Designing a minibinder for a DUF4279 domain-containing protein

The starting design is a three-helix, 63-residue minibinder that lies across the strands and loops of a DUF4279 domain-containing protein. Every structure and effect on binding described here comes from computation rather than measurement.

Target sequence: MSNIVPFGGRKQDGADSEGETQRRFELQLFIKHPSTDPAEITAAVGLEPKIQSRVGDARKTPKGAPLPGVYPDTSWRYSERHHVEKQWFASRVEELVDRLLPHKAFLLSLRESGGRTWIIVEFLGDGYFGDEIPLRTLAKLVELGLDFGIEVFAVPQN

Starting binder sequence: MKYKDLYFKIHELLKDSYSDDEILDIYQELADTMGSPTPIASSDIDEEEFDLIIKAVKEEYLQ

The two are predicted to dock like this:
């Protein structure tokens, strides 16, 4: 029973908190769309993407070497890095979603025209962690048409 | 093949040269920049695309 990561908002508060102050997560708005220019997304939501590509452009590696083919859709990713101090990821999700509420019509239009949109939280590691996403935040995600994703990137043991 | 397999392979290749945080950042940049449709852990990646990404890792991060 106790081996299951329990749901809850408890925080680590020990005197030696180097592990807690070094724990971080990424909070992201991720958008894929069959036809929208990524610059239109940036202009509409007012968030600068960490990385983007435009449908139809020639594919390239991160350092710009050419690859076969073109991007089959537009990809646009905004990312915030957060370190755990006083708040965990649920309050940061609500803050970002609140910033997006004024852009509801645009975000819904992306989904109506074939796009996919996510709020994503990413963690590195496999330790014990958790938080609560309250009903008010879930309701805002639904209102904006945003899927919620979680990715945990385990560190392989040697 | 799955994107999780790609992540673990990239980690294996880079672990002696990069921190775990750096490897994750490199993985995400590769997955996004190389045009993966939805690079989620359980998503499929074909062998040709997998091999292109691994070649890019070796050429751009291990040289």

Helix 1 of the binder meets target Phe153, Ala154 and Pro156. Helix 2 crosses the strands, pairing its aspartates with target Arg24, Arg77 and Arg81, and the following loop rests on target Phe30 and Trp118. Helix 3 faces the target loop that carries Arg59, Thr61 and Lys63.

1. What happens with p.Met34Tyr and p.Glu60Gln in the binder? The pair is expected to hurt. Tyr34 only grazes target Arg59, losing methionine's backbone hydrogen bond to it and the packing against Thr61 and Leu67. Gln60 still bonds to target Thr61 but no longer to Lys63. The starting design remains the template, the best so far and the basis for further mutations.

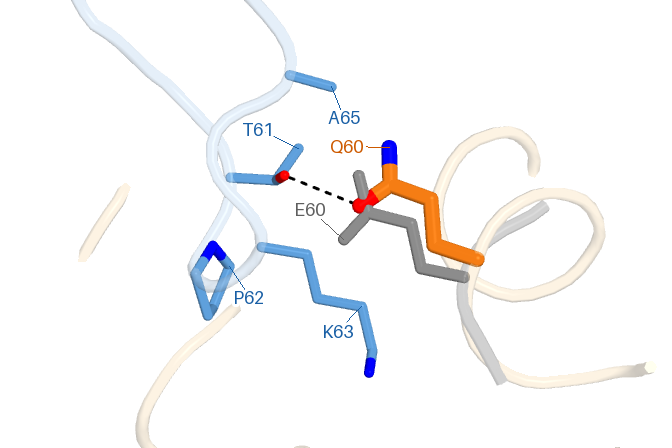
Binder p.Glu60Gln beside target Thr61, Pro62, Lys63 and Ala65, with the old side chain gray, the new one orange and target residues blue. These views use one predicted model apiece and draw its polar contacts as dashes; the text goes by what most predictions agree on, which may be fewer bonds.

2. What about two positive charges, p.Phe8Lys and p.Glu60Arg? They are expected to hurt badly. Lys8 hardly reaches target Pro156, where the ring used to rest. Arg60 touches target Lys63 but forfeits glutamate's hydrogen bonds, and its charge probably suits this basic loop poorly.

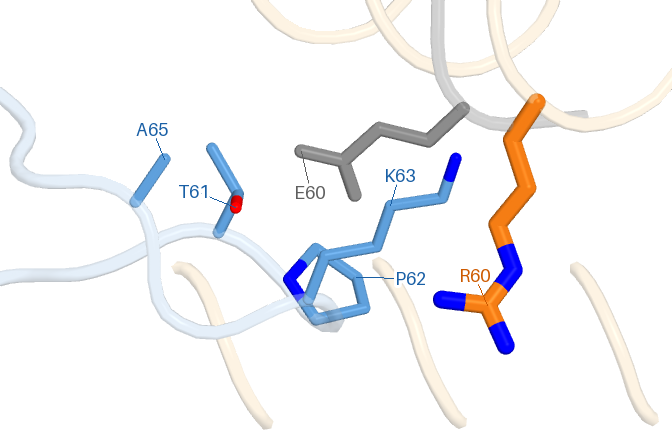
Binder p.Glu60Arg with target Thr61, Pro62, Lys63 and Ala65.

3. How do p.Thr33Ala and p.Ala56Val fare? This design is expected to help, and becomes the template. Ala33 keeps threonine's contacts with target Thr61 and Pro62 and its backbone hydrogen bond to Tyr71, so the hydroxyl seems dispensable. Val56 settles against target Thr61, which alanine only brushed. Either mutation could be responsible.

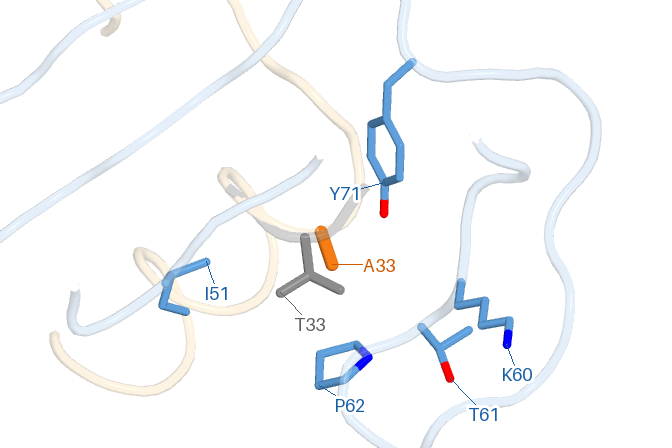
Binder p.Thr33Ala among target Thr61, Pro62 and Tyr71.

4. Do p.Asp21Ser and p.Ala31Lys shift the balance? Little change is expected, so the template stays. Ser21 trades the salt bridge with target Arg24 for hydrogen bonds to Arg24 and Arg81, which may compensate. Binder position 31 has no lasting target contact with either side chain.

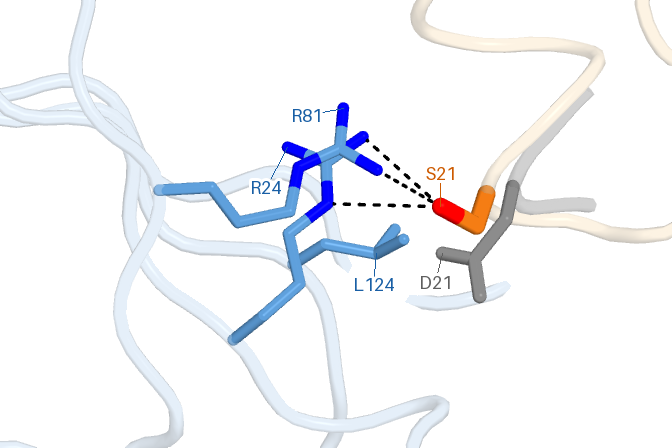
Binder p.Asp21Ser near target Arg24, Arg81 and Leu124.

5. And p.Asp21Thr with p.Ala33Lys? These are expected to hurt. Thr21 still touches target Arg24, but without a salt bridge or hydrogen bond. Lys33 contacts target Ile51 in place of Thr61, while binder Thr38 leaves target Phe30 and Trp118.

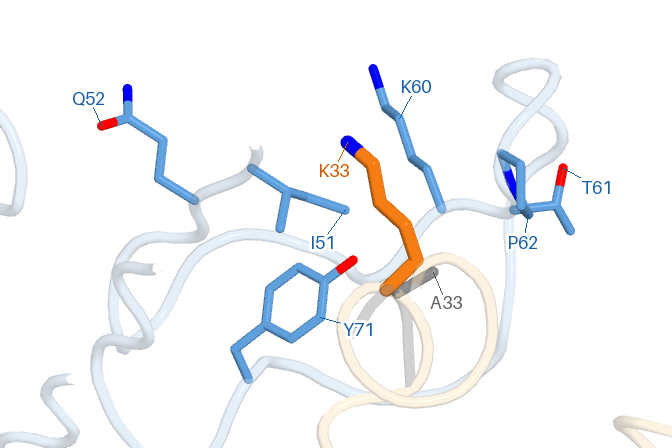
Binder p.Ala33Lys among target Ile51, Thr61, Pro62 and Tyr71.

6. What follows from p.Ala33Tyr and p.Ser36Asp? Together they are expected to hurt. Tyr33 also exchanges target Thr61 for Ile51, and Asp36 loses the backbone hydrogen bond to target Lys32. A ring may fit poorly where alanine sat, though the loop mutation could matter as much.

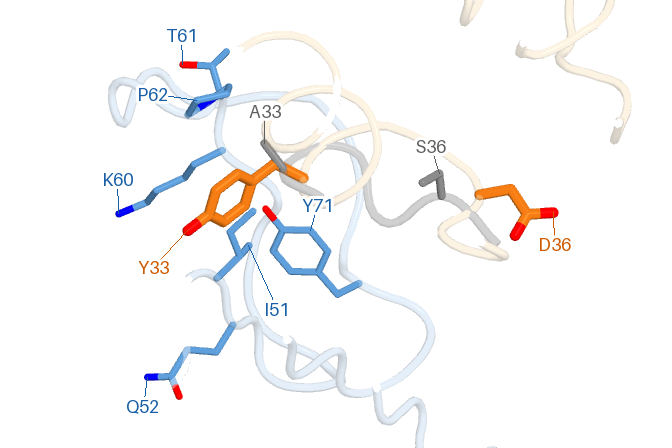
Binder p.Ala33Tyr and p.Ser36Asp with target Ile51, Thr61, Pro62 and Tyr71.

7. How does the interface respond to p.Leu24Arg and p.Ile40Ala? Predicted binding is about level, and neither is kept. The new arginine lies against target Leu124 and Phe153 as leucine did, presumably using its hydrocarbon stem, although its charge comes close to target Arg81. Binder position 40 merely skims target Glu151 before and after.

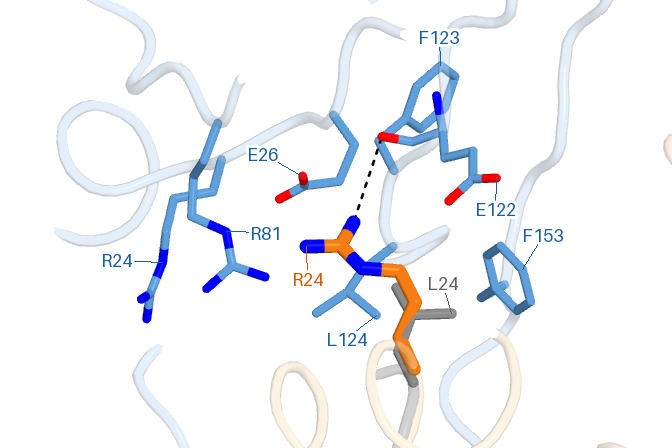
Binder p.Leu24Arg beside target Arg81, Leu124 and Phe153.

8. What would p.Tyr7Leu and p.Glu49Lys do? They are expected to hurt severely. Leu7 keeps contact with target Phe153 but has no hydroxyl to bond to the backbone of Ala154. Lys49 reverses a charge and abandons the salt bridge to target Arg59.

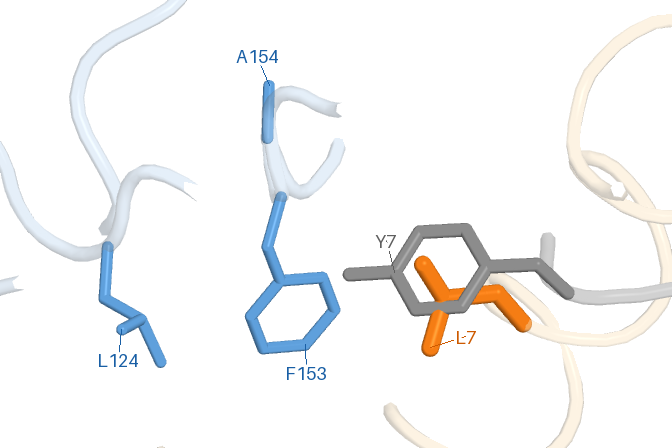
Binder p.Tyr7Leu near target Leu124, Phe153 and Ala154.

9. What about two tyrosines, p.Met34Tyr and p.Leu52Tyr? The combination is expected to hurt. Local contacts do not explain it: Tyr34 keeps target Arg59 and Leu67, and Tyr52 keeps Leu67 and Pro68. However, binder Glu49 loses its salt bridge and Glu60 its bond to the backbone of target Lys63, suggesting that the added bulk displaces helix 3.

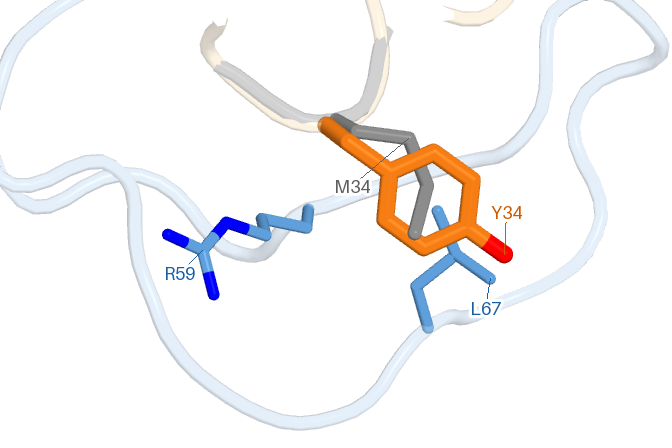
Binder p.Met34Tyr beside target Arg59 and Leu67.

10. Where do p.Tyr7Leu, p.Asp25Val, p.Ala33Val and p.Ile40Lys lead? This set is expected to hurt greatly. Leu7 leaves target Phe153 and Ala154, Val25 gives up salt bridges to target Arg24 and Arg81, and Val33 loses the backbone bond to target Tyr71. Lys40 finds no stable partner. The cost cannot be assigned to any one mutation.

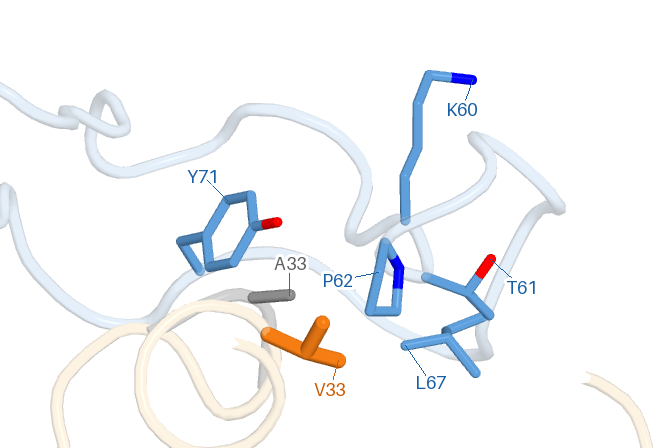
Binder p.Ala33Val among target Thr61, Pro62 and Tyr71.

11. How do p.Glu29Asn and p.Ala33Trp compare with the template? They are expected to hurt. Trp33 adds target Ile51 and Lys60 to alanine's contacts, but Asn29 slips back from target Pro62 and binder Asp25 loses its bridge to target Arg24. The ring's wider reach does not yield a better design here.

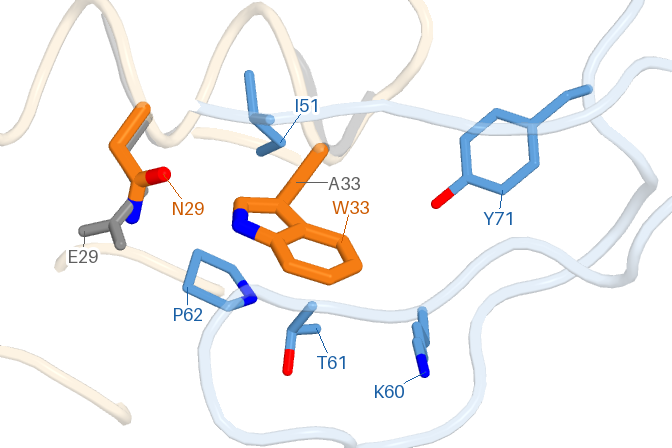
Binder p.Ala33Trp and p.Glu29Asn with target Ile51, Lys60, Thr61 and Pro62.

12. What if p.Glu49Val accompanies p.Glu60Arg? That is expected to hurt a great deal. Val49 cannot pair with target Arg59, and Arg60 only brushes target Lys63 and Ala65, with glutamate's hydrogen bonds gone. Helix 3 appears to lose its polar grip on this loop.

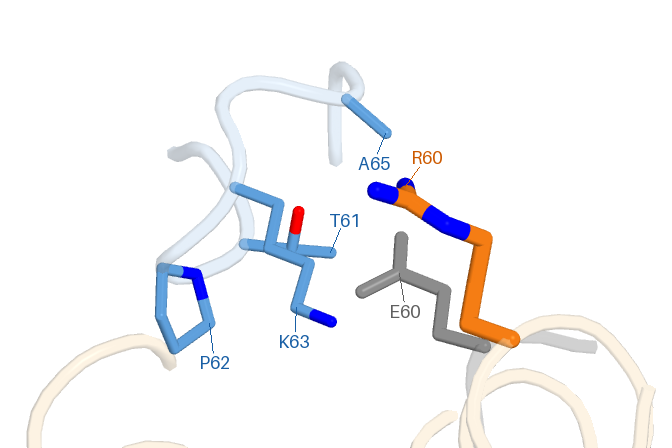
Binder p.Glu60Arg alongside target Thr61, Pro62, Lys63 and Ala65.

13. What comes of p.Gln28Phe, p.Asp32Tyr, p.Gly35Asn and p.Tyr61Gln? These mutations are expected to hurt heavily. Phe28 gains packing against target Arg77, Glu122 and Phe153, Asn35 bonds to target Lys32, and binder position 61 stays marginal. Tyr32 reaches target Phe30 but sacrifices the salt bridge to Arg77, a loss that may outweigh the new contacts.

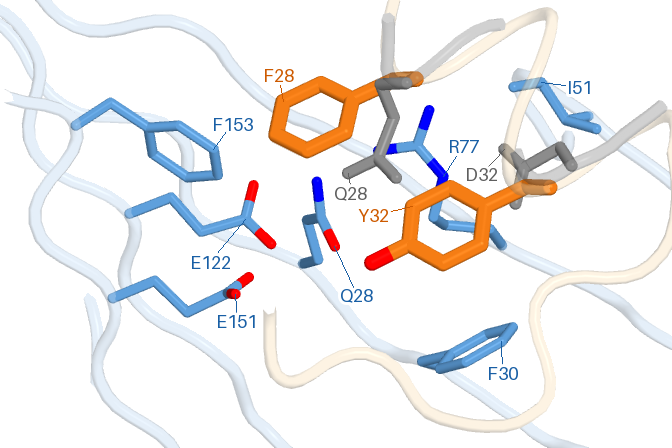
Binder p.Asp32Tyr and p.Gln28Phe with target Phe30, Ile51, Arg77, Glu122 and Phe153.

14. How about p.Thr38Ala with p.Glu49Gln? The pairing is expected to hurt. Ala38 falls short of target Phe30 and Trp118, which threonine touched. Gln49 holds target Arg59 by a hydrogen bond, probably only a partial substitute for the salt bridge.

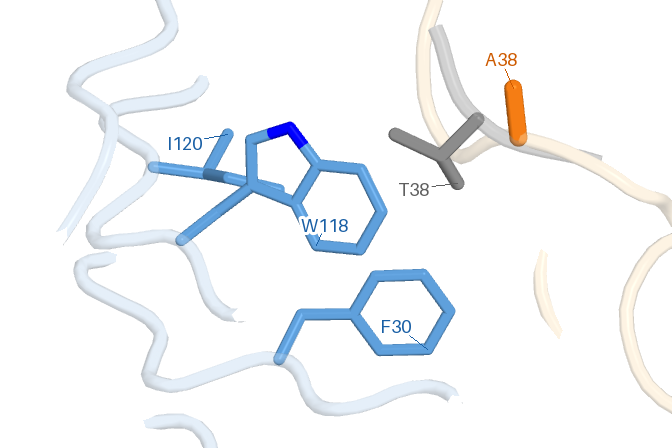
Binder p.Thr38Ala near target Phe30, Trp118 and Ile120.

15. What do two phenylalanines, p.Glu29Phe and p.Leu52Phe, bring? They are expected to hurt sharply. Phe29 keeps target Pro62 and adds Ile51, while Phe52 retains target Leu67 and Pro68, so their own contacts offer little explanation. Farther away, binder Tyr7 and Phe8 lose target Ala154, which may reflect a shift in how the binder sits.

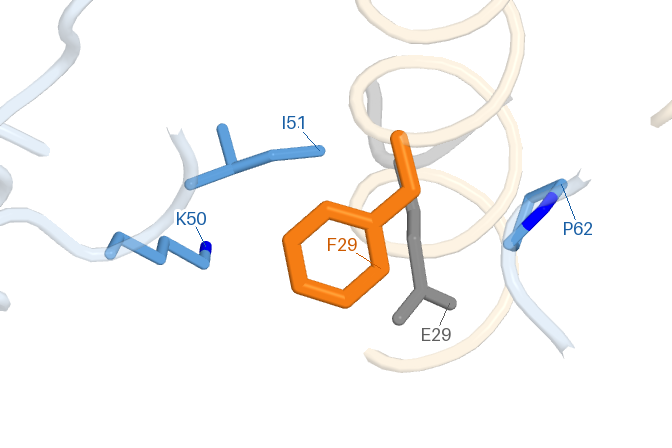
Binder p.Glu29Phe beside target Lys50, Ile51 and Pro62.

16. What is the effect of p.Tyr27Ile, p.Glu29Asp, p.Met34Gln and p.Ser36Ala? The group is expected to help, and all four enter the template. Ile27 and Asp29 keep target Phe153 and Pro62 respectively. Gln34 and Ala36 preserve backbone bonds to target Arg59 and Lys32, though Gln34 lets go of Leu67. Elsewhere, binder His11, Asp20 and Leu24 gain target Phe153, Leu124 and Glu122 respectively, while binder Tyr7 loses its hold. The benefit may come from this repacking, but no single mutation can be credited.

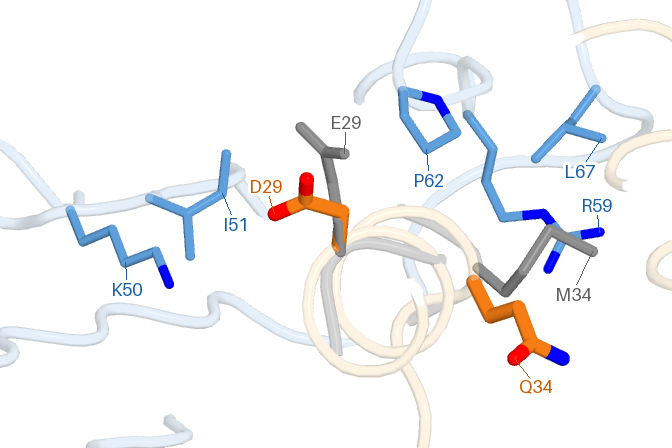
Binder p.Met34Gln and p.Glu29Asp with target Lys50, Arg59, Pro62 and Leu67.

17. On this template, what do p.Asp21Ser and p.Ile40Phe do? They are expected to make little difference and are not carried forward. Ser21 replaces the salt bridge to target Arg24 with hydrogen bonds. Phe40 reaches target Trp118, Ile120 and Gly149, where isoleucine only grazed Glu151, but binder Thr38 loses Trp118 and binder Asp20 loses its packing, perhaps cancelling the gain.

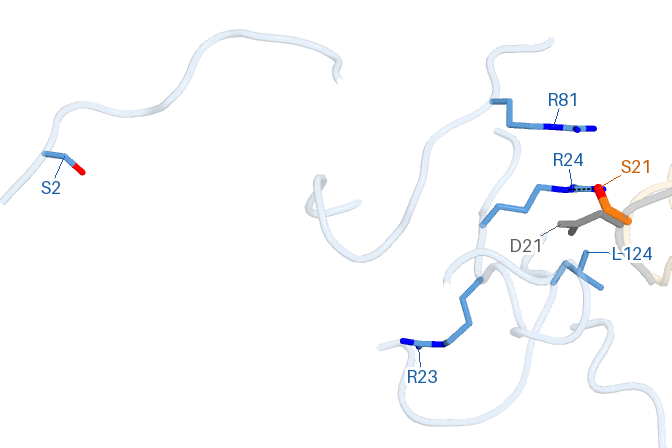
Binder p.Asp21Ser with target Arg23, Arg24, Arg81 and Leu124.

18. And if p.Ile40Phe comes with p.Ile53Phe? Binding is expected to stay about the same, and the template stands. Phe40 again meets target Trp118, Ile120 and Gly149, and Phe53 makes a new contact with target Leu67. Binder Thr38 again loses Trp118, so Phe40 may be taking over an existing contact.

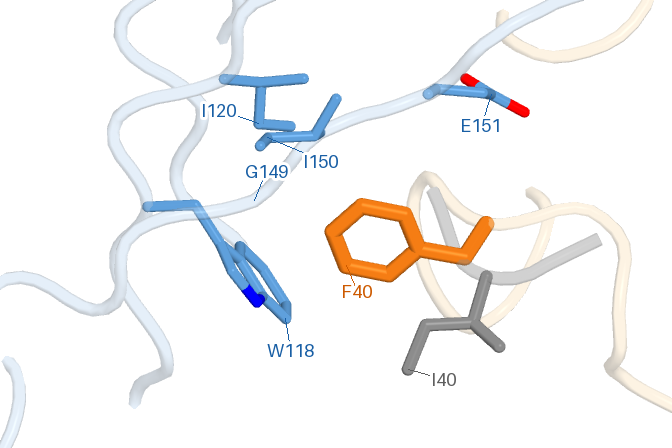
Binder p.Ile40Phe beside target Trp118, Ile120 and Gly149.

19. What results from p.Ile27Val and p.Glu49Leu? This design is expected to hurt considerably. The shorter Val27 scarcely reaches target Phe153, and Leu49 loses the salt bridge to target Arg59. Binder Tyr7 recovers target Phe153 and Ala154, but that does not make up the difference.

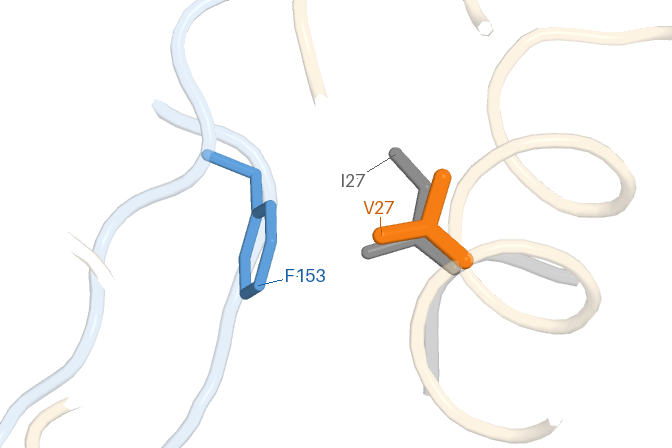
Binder p.Ile27Val next to target Phe153.

The best overall is design 16, which carries p.Tyr27Ile, p.Glu29Asp, p.Thr33Ala, p.Met34Gln, p.Ser36Ala and p.Ala56Val. It is predicted to bind far better than the start, and its interface is modelled with confidence.

Final binder sequence: MKYKDLYFKIHELLKDSYSDDEILDIIQDLADAQGAPTPIASSDIDEEEFDLIIKVVKEEYLQ

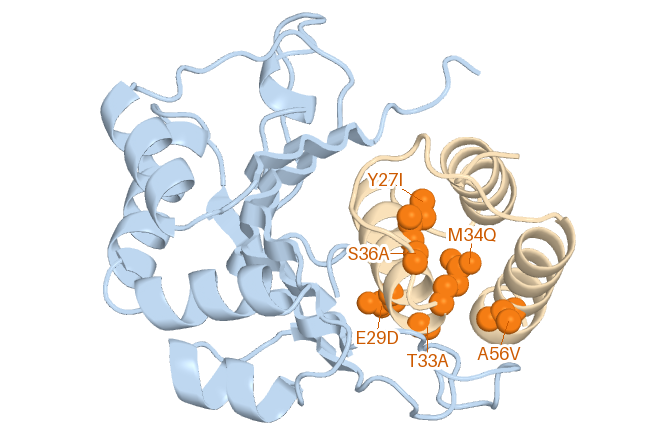
The final complex, with the target pale blue, the binder pale orange and side chains that differ from the start as orange spheres.

What, then, does this target want? The predictions favor acidic side chains facing its basic surface: binder Glu49 at target Arg59, Glu60 at Thr61 and Lys63, Asp32 at Arg77, and Asp25 at Arg24 and Arg81. Every design that replaces one of these fares worse, though always with other mutations present. Binder Asp21 seems more forgiving, since a hydrogen-bonding serine is tolerated.

Between the charges, the predictions favor modest side chains: binder Leu24 and Ile27 against target Phe153, Asp29 against Pro62, Ala33 and Val56 against Thr61, and Thr38 against Phe30 and Trp118. Binder Ala33, Gln34 and Ala36 also supply backbone hydrogen bonds to target Tyr71, Arg59 and Lys32. The predictions argue against positive or neutral replacements at binder positions 49 and 60, enlarging Ala33, and aromatic rings at positions 29, 32, 34 and 52, even where a ring touches more of the target.